Student: How does a small protein grip a surface where greasy side chains lie among arginines and a lysine? It has to cover the nonpolar parts without stranding those charges away from water. That is the problem at this site on Ribonuclease P protein component 4, from Halobacteria.

The target sequence is: MDIAAERIERLHELARAAATEDDHDRARYYVRLARRVAERNRLALPRKFRRFTCDRCDAYLRPGRNARVRLQDGHVVITCDCGAHARYPYGNDDGNDEASEREDDTP

The starting minibinder, 94 residues long, is: NEELEYYESISPEELKREMREERERVIKELESEEEKLKQLGRMFDFYLKLKRRAKKRGEKDAEKMIKELAAEAIGEMSHYPKFDMDDVGERVNQ

Folding the sequences together gives this model.
């Protein structure tokens, strides 16, 4: 039984709800608490949670409000208002076609 | 495909506006989060197809607008608890 994992999932829900209400300070508090729970239990945040948490300022990212999402070179790039970037691959890892898209680096 | 040809025949700004409005209309009418997430994934796949065609045609403004639509779809999907970025990556091969 993964009690720590369940607590992290609950904190994810709380962070998302707070960010939905534009209460970004409270969302950040829940993100920080989830990181502490994960650290104490030698766990990583689930990818679903981590992909929308800022590694620099602990914000829970809401695309269109405190973060921007864009596609670049076969990656989803999330940029926090604090300036931090995170990149996540999408699509085919055999991305020779996606390599041709790197010439399309304009924002 | 006639749908792709239509979107290639209108201006980039009009394309983005129409596709965003249609996405919002269709998603709003669905009842479950699972159906909404599934439909957003299908729209993302369609946007990628249209983006690739715009790139081959040298339509830089259209390609940019479609990339923005695709990014918006990812942002929308991210708000659903069941969303998994790995599922997005696998759809391209199928």
């Amino acid at each position: 039984m993964d009690i720590a994992a369940e607590r992290i999932e609950r904190l994810h829900e709380l962070a998302r709800a707070a960010a939905t209400e534009d209460d970004h300070d409270r969302a950040r508090y829940y993100v920080r608490l989830a990181r502490r729970v994960a650290e104490r239990n030698r766990l990583a945040l689930p990818r679903k949670f981590r992909r929308f948490t800022c590694d620099r300022c602990d914000a829970y990212l809401r695309p269109g409000r405190n973060a921007r999402v864009r596609l670049q070179d076969g990656h989803v790039v999330i940029t926090c208002d604090c300036g931090a970037h995170a990149r996540y691959p999408y699509g085919n890892d055999d991305g020779n076609d996606e390599a041709s898209e790197r010439e399309d680096d304009t924002p | 495909n006639e749908e792709l040809e239509y979107y290639e025949s209108i201006s980039p700004e009009e394309l983005k506006r129409e596709m965003r409005e249609e996405r919002e209309r269709v998603i709003k009418e669905l009842e479950s989060e699972e159906e909404k997430l599934k439909q957003l994934g299908r729209m993302f796949d369609f946007y990628l197809k249209l983006k690739r065609r715009a790139k081959k045609r040298g339509e830089k403004d259209a390609e940019k607008m479609i990339k923005e639509l695709a990014a918006e779809a990812i942002g929308e999907m991210s708000h659903y608890p069941k969303f998994d970025m790995d599922d997005v990556g696998e759809r391209v091969n199928q």

Tutor: Every structure and outcome we discuss is computed, with no measured affinity behind it. Each candidate carries one or more replacements in the binder and is compared with the parent sequence, meaning the best design so far.

Student: Is serine in place of His79 expected to be affinity-enhancing or affinity-reducing?

Tutor: Expected to be strongly reducing. His79, on the binder's fourth helix, rests against target Arg62, and with serine no reliable binding pose emerges. Serine may simply be too short to cover that surface.

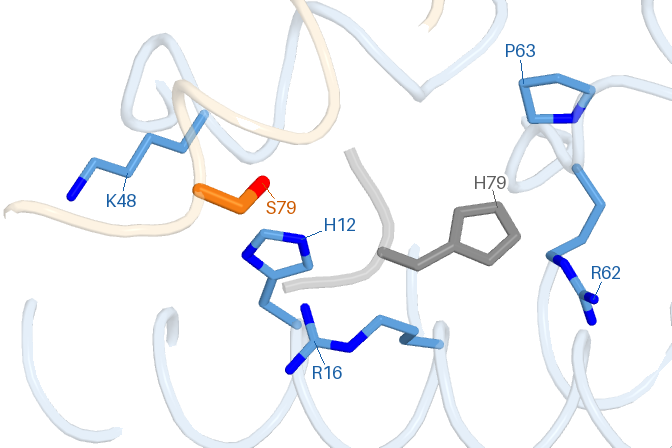
Serine in place of His79, overlaid on the parent's pose near target Arg62 and Pro63, with the old side chain gray, the new one orange and target residues blue. Each close-up shows one of several predicted models, with close polar atoms joined by dashes; a bond that most other predictions lack is treated as absent in the text.

Student: What's the verdict on leucine in place of Gly89: tighter, looser, or the same?

Tutor: Tighter, as modelled, so this becomes the parent sequence. Gly89, on the fifth helix, only grazes target Tyr90 and Gly91, whereas leucine nestles against target Val76, Tyr88 and Tyr90. Covering those nonpolar groups probably helps, though the pose also shifts and binder Lys67 gains a salt bridge to target Asp73.

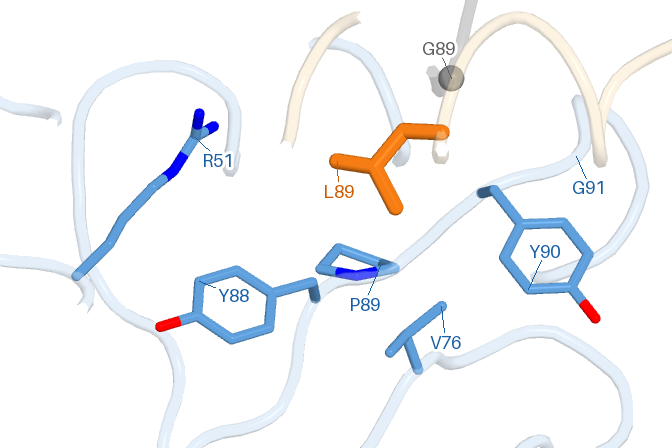
Leucine in place of Gly89, with target Val76, Tyr88 and Tyr90.

Student: Can you tell me whether methionine in place of Ser78 improves or worsens binding?

Tutor: It improves predicted binding and is carried forward. Ser78, on the fourth helix, touches target Phe52 and makes a backbone hydrogen bond to target Arg62. Methionine lacks that bond here but reaches target Pro63 and Ile78 as well as Phe52, suggesting that a long, flexible, nonpolar chain suits this spot. The pose shifts, adding packing on target Leu71 and Tyr90 while breaking salt bridges to target Asp73 and Arg51.

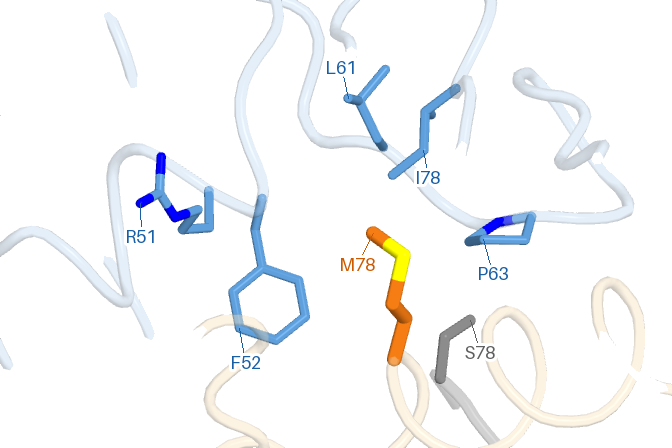
Methionine in place of Ser78, with target Phe52, Pro63 and Ile78.

Student: Is tyrosine in place of Phe44 something I'd regret ordering?

Tutor: Not really; predicted binding is about unchanged, and the parent sequence stays. Phe44, on the third helix, just brushes target Val76, and tyrosine finds no lasting contact. Some packing on target Phe52, Leu71 and Tyr90 disappears elsewhere, at little apparent cost.

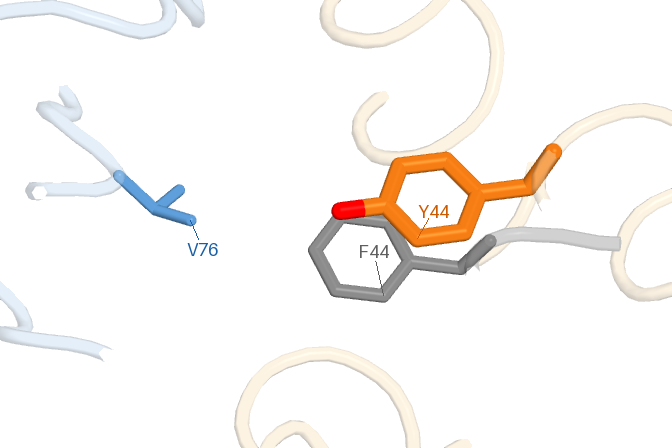
Tyrosine in place of Phe44, with target Val76.

Student: Is binding lost with aspartate in place of Val92?

Tutor: Binding is predicted to decline, so valine stays. Val92, on the fifth helix, leans on target Tyr90; aspartate only skims target Gly91 in a shifted pose. A carboxylate is probably a poor partner for that aromatic ring, even though binder Met78 gains a backbone hydrogen bond to target Arg62.

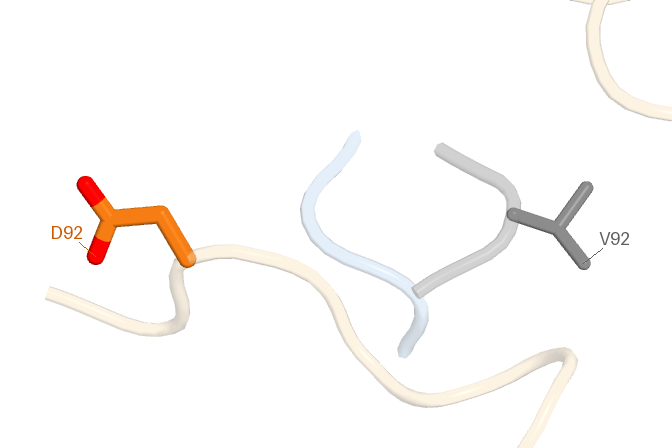
Aspartate in place of Val92, with the old binder overlaid on the new pose and no target residue near enough to draw.

Student: How's binding affected by tyrosine in place of Phe44 together with arginine in place of Leu89?

Tutor: Very negatively, in the prediction, and neither is kept. The binder sits differently, with Tyr44 grazing target Leu71. Arg89 lies against target Tyr90 and Gly91, giving up leucine's contacts with target Val76 and Tyr88. Since tyrosine alone looks neutral, suspicion falls on the charge introduced at a nonpolar patch, although arginine isn't tested alone.

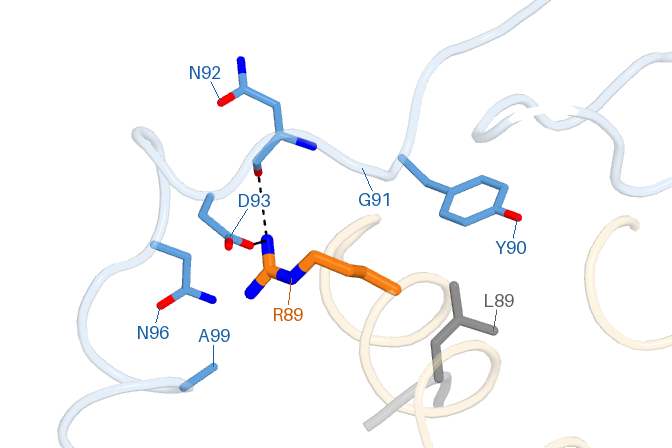
Arginine in place of Leu89 near target Tyr90 and Gly91, with the old binder overlaid on the new pose.

Student: Are valine in place of Ile66 and tyrosine in place of His79, together, expected to enhance or reduce affinity?

Tutor: Expected to enhance it, and both enter the parent sequence. Neither residue at binder position 66, on the fourth helix, holds a target contact. His79 by now only brushes the target, while tyrosine lies against target Arg62 and Pro63 and hydrogen-bonds to target Arg65 and the Pro63 backbone. Binder Met78 also gains a backbone hydrogen bond to target Arg62. A ring with a polar tip seems well matched here, but the two replacements aren't separated.

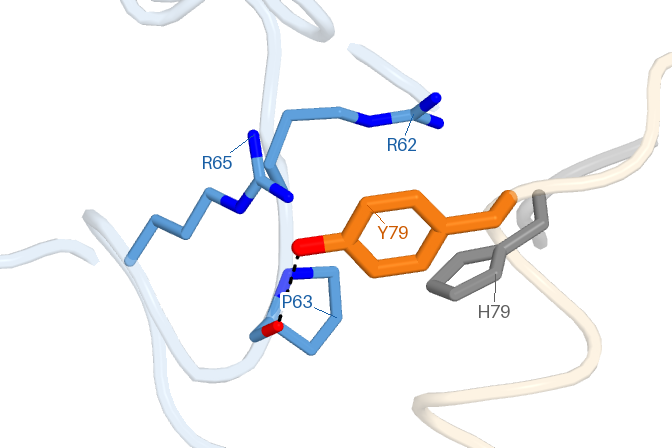
Tyrosine in place of His79, with target Arg62, Pro63 and Arg65.

Student: Your verdict on leucine in place of Pro81: tighter, looser, or the same?

Tutor: Much looser, as computed, so proline stays. Pro81 sits in the loop between the fourth and fifth helices, against target Arg16. The leucine candidate has no trustworthy pose, so contacts can't explain the drop.

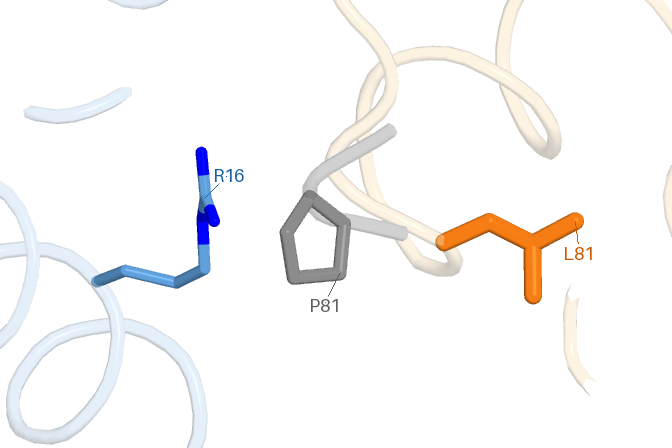
Leucine in place of Pro81, overlaid on the parent's pose beside target Arg16.

Student: Does leucine in place of Val92 improve or worsen binding?

Tutor: It improves modelled binding and joins the parent sequence. Leucine keeps valine's contact with target Tyr90 and also reaches target Leu71, so its extra length plausibly covers more nonpolar surface. Binder Tyr79 also settles against target Arg65.

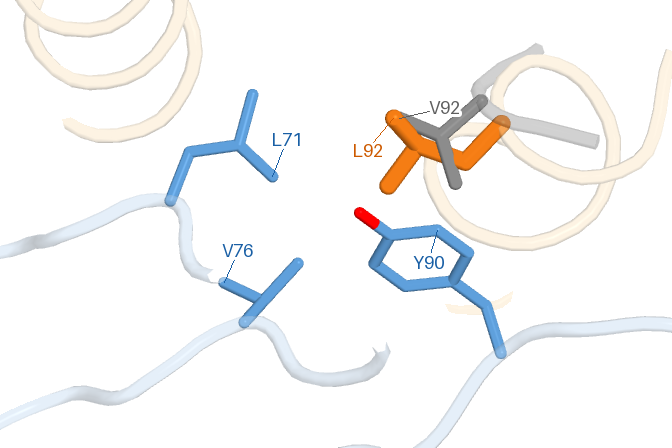
Leucine in place of Val92, with target Leu71, Val76 and Tyr90.

Student: Would I regret ordering leucine in place of Phe83?

Tutor: Probably; predicted binding gets far worse, and phenylalanine stays. This loop residue rests on target Phe52, whereas leucine merely grazes target Lys48. Contacts elsewhere rearrange, appearing at target Arg16 and Thr20 while polar links to target Arg62, Pro63 and Asp73 go. The pairing of aromatic rings may supply a fit that leucine can't.

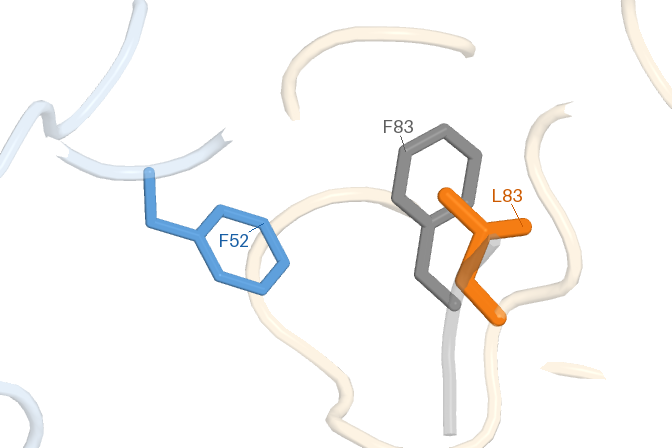
Leucine in place of Phe83, with target Phe52.

Student: Is binding lost with phenylalanine in place of Leu92?

Tutor: No, it's predicted to be preserved, and the parent sequence keeps leucine. The ring touches target Val76 in addition to Leu71 and Tyr90. However, salt bridges to target Asp73 and Arg51 and a hydrogen bond to target Gly91 vanish, perhaps offsetting the added packing.

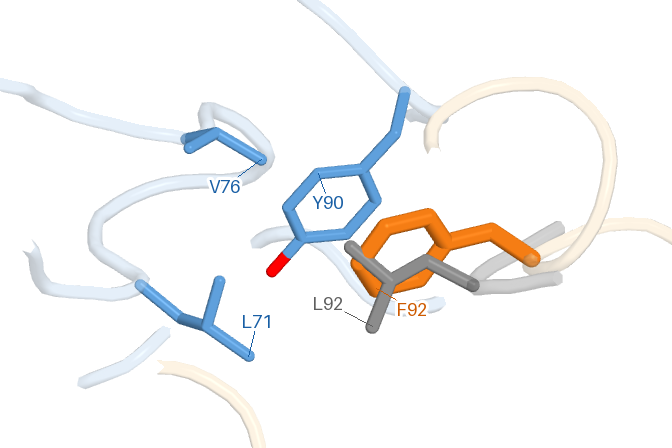
Phenylalanine in place of Leu92, with target Leu71, Val76 and Tyr90.

Student: How's binding affected by tryptophan in place of Pro81?

Tutor: It isn't, really, in the prediction, so proline remains. Tryptophan keeps the contact with target Arg16, spreads over target His12, Glu13 and Lys48, and makes a backbone hydrogen bond to that lysine. More contact evidently needn't mean a better design. It also shows that neither bulk nor losing proline is enough to explain leucine's result.

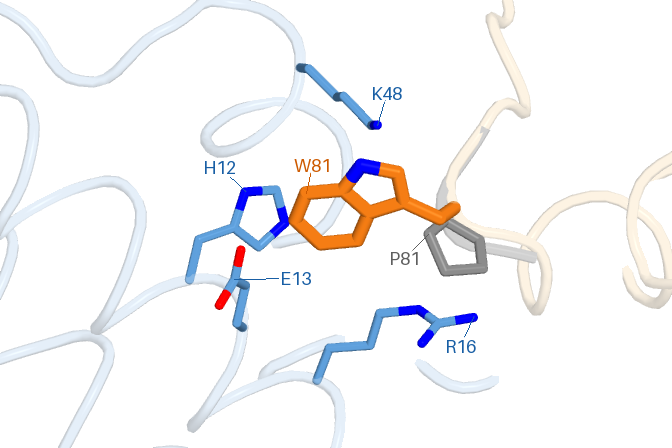
Tryptophan in place of Pro81, with target His12, Glu13, Arg16 and Lys48.

Student: Is valine in place of Met78 expected to be affinity-enhancing or affinity-reducing?

Tutor: Expected to be sharply reducing, and it isn't kept. Valine still meets target Phe52 and Pro63, but loses target Ile78 and the backbone hydrogen bond to target Arg62. Its short, branched chain seems unable to match methionine's reach.

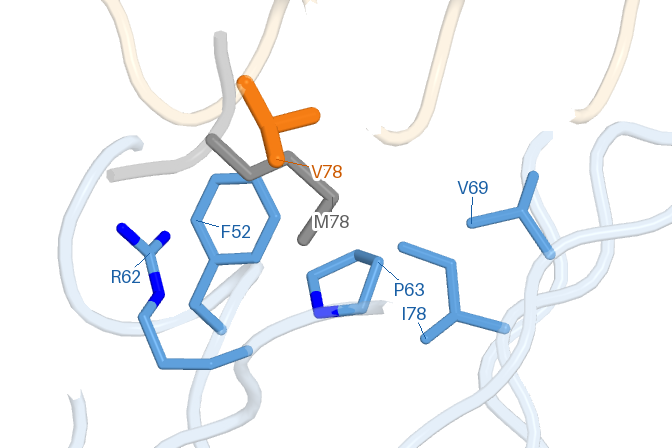
Valine in place of Met78, with target Phe52, Arg62, Pro63 and Ile78.

Student: Give me a verdict on asparagine in place of Gly75: tighter, looser, or the same?

Tutor: Looser, as modelled, so glycine stays. Gly75, on the fourth helix, lightly touches target Pro63 and Val69. Asparagine presses on that proline and hydrogen-bonds to the backbone of target Gly64, but binder Tyr79 loses its hold on target Pro63 and its hydrogen bond to target Arg65. The added side chain may crowd out a more useful neighbor.

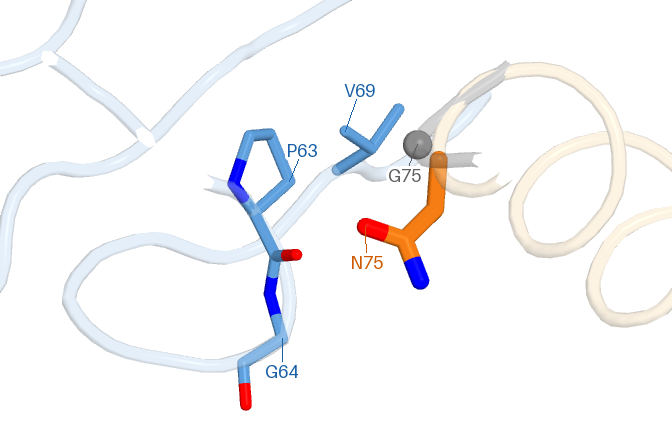
Asparagine in place of Gly75, with target Pro63, Gly64 and Val69.

Student: Can you tell me whether threonine in place of Asp84 improves or worsens binding?

Tutor: It worsens computed binding and is set aside. Asp84, in the loop, lies against target Lys48 and forms a salt bridge with target Arg51; threonine scarcely reaches the lysine. Losing a negative charge beside these basic residues is a likely cause, though polar contacts elsewhere also change.

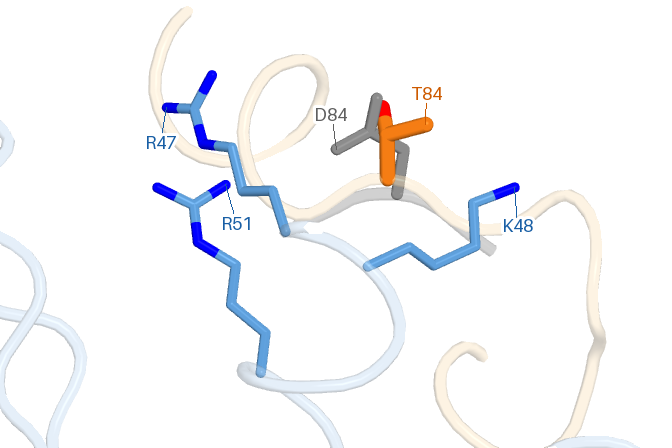
Threonine in place of Asp84, with target Arg47, Lys48 and Arg51.

Student: Is isoleucine in place of Met78 an order I'd regret?

Tutor: Probably; predicted binding falls steeply, and methionine stays. Like valine, isoleucine touches target Phe52 and Pro63 but misses target Ile78, and binder Tyr79 also loses contact with target Pro63. Isoleucine is about methionine's size, so shape appears to matter: it branches beside the backbone and extends less far.

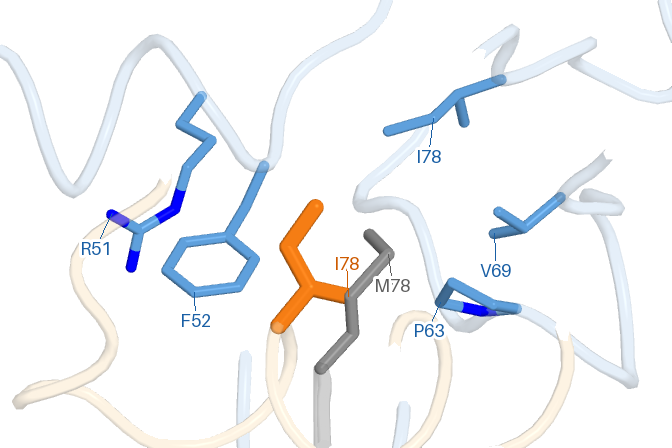
Isoleucine in place of Met78, with target Phe52, Pro63 and Ile78.

Student: Is binding lost with arginine in place of Met78?

Tutor: Yes, it's predicted to decline greatly, so the parent sequence stands. No dependable pose emerges. Arginine has length, but would presumably bring a charge among target Phe52, Pro63 and Ile78, where methionine offers nonpolar surface.

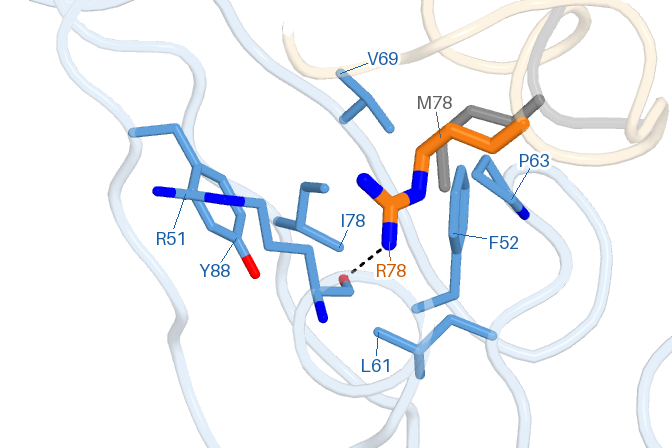
Arginine in place of Met78, with target Phe52, Pro63 and Ile78.

Student: Which candidate is best overall?

Tutor: The one carrying Val66, Met78, Tyr79, Leu89 and Leu92. It is predicted to bind far better than the start, with a confidently modelled interface.

Its sequence is: NEELEYYESISPEELKREMREERERVIKELESEEEKLKQLGRMFDFYLKLKRRAKKRGEKDAEKMVKELAAEAIGEMMYYPKFDMDDVLERLNQ

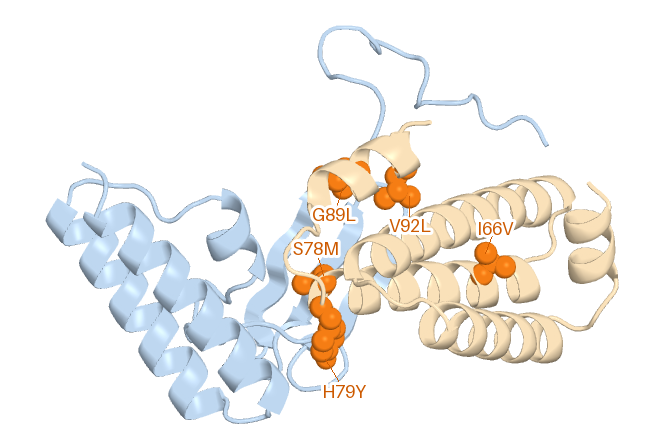
The whole final complex, with the target pale blue, the binder pale orange and side chains that differ from the start as orange spheres.

Student: So what does this target want from a binder?

Tutor: The predictions favor well-fitted nonpolar packing from the binder's fourth helix, fifth helix and connecting loop. That means long, unbranched methionine at 78 reaching target Ile78, phenylalanine at 83 against target Phe52, and leucine at 89 on target Tyr88 and Tyr90. At binder position 92, leucine or phenylalanine covers target Leu71 and Tyr90.

Around that packing, they favor partners for the target's charges: tyrosine at binder position 79 beside target Arg62 and Arg65, though it is only tested alongside Val66, and aspartate at 84 facing target Arg51. Binder Asp86 and Lys67 also form modelled salt bridges, but no replacement tests them.

They disfavor charge at binder positions 78, 89 and 92, as far as it is tried, along with branching beside the backbone at 78, serine at 79, leucine at 81 or 83, and threonine at 84. They also prefer glycine to asparagine at 75, probably because it leaves binder Tyr79 room to meet the target.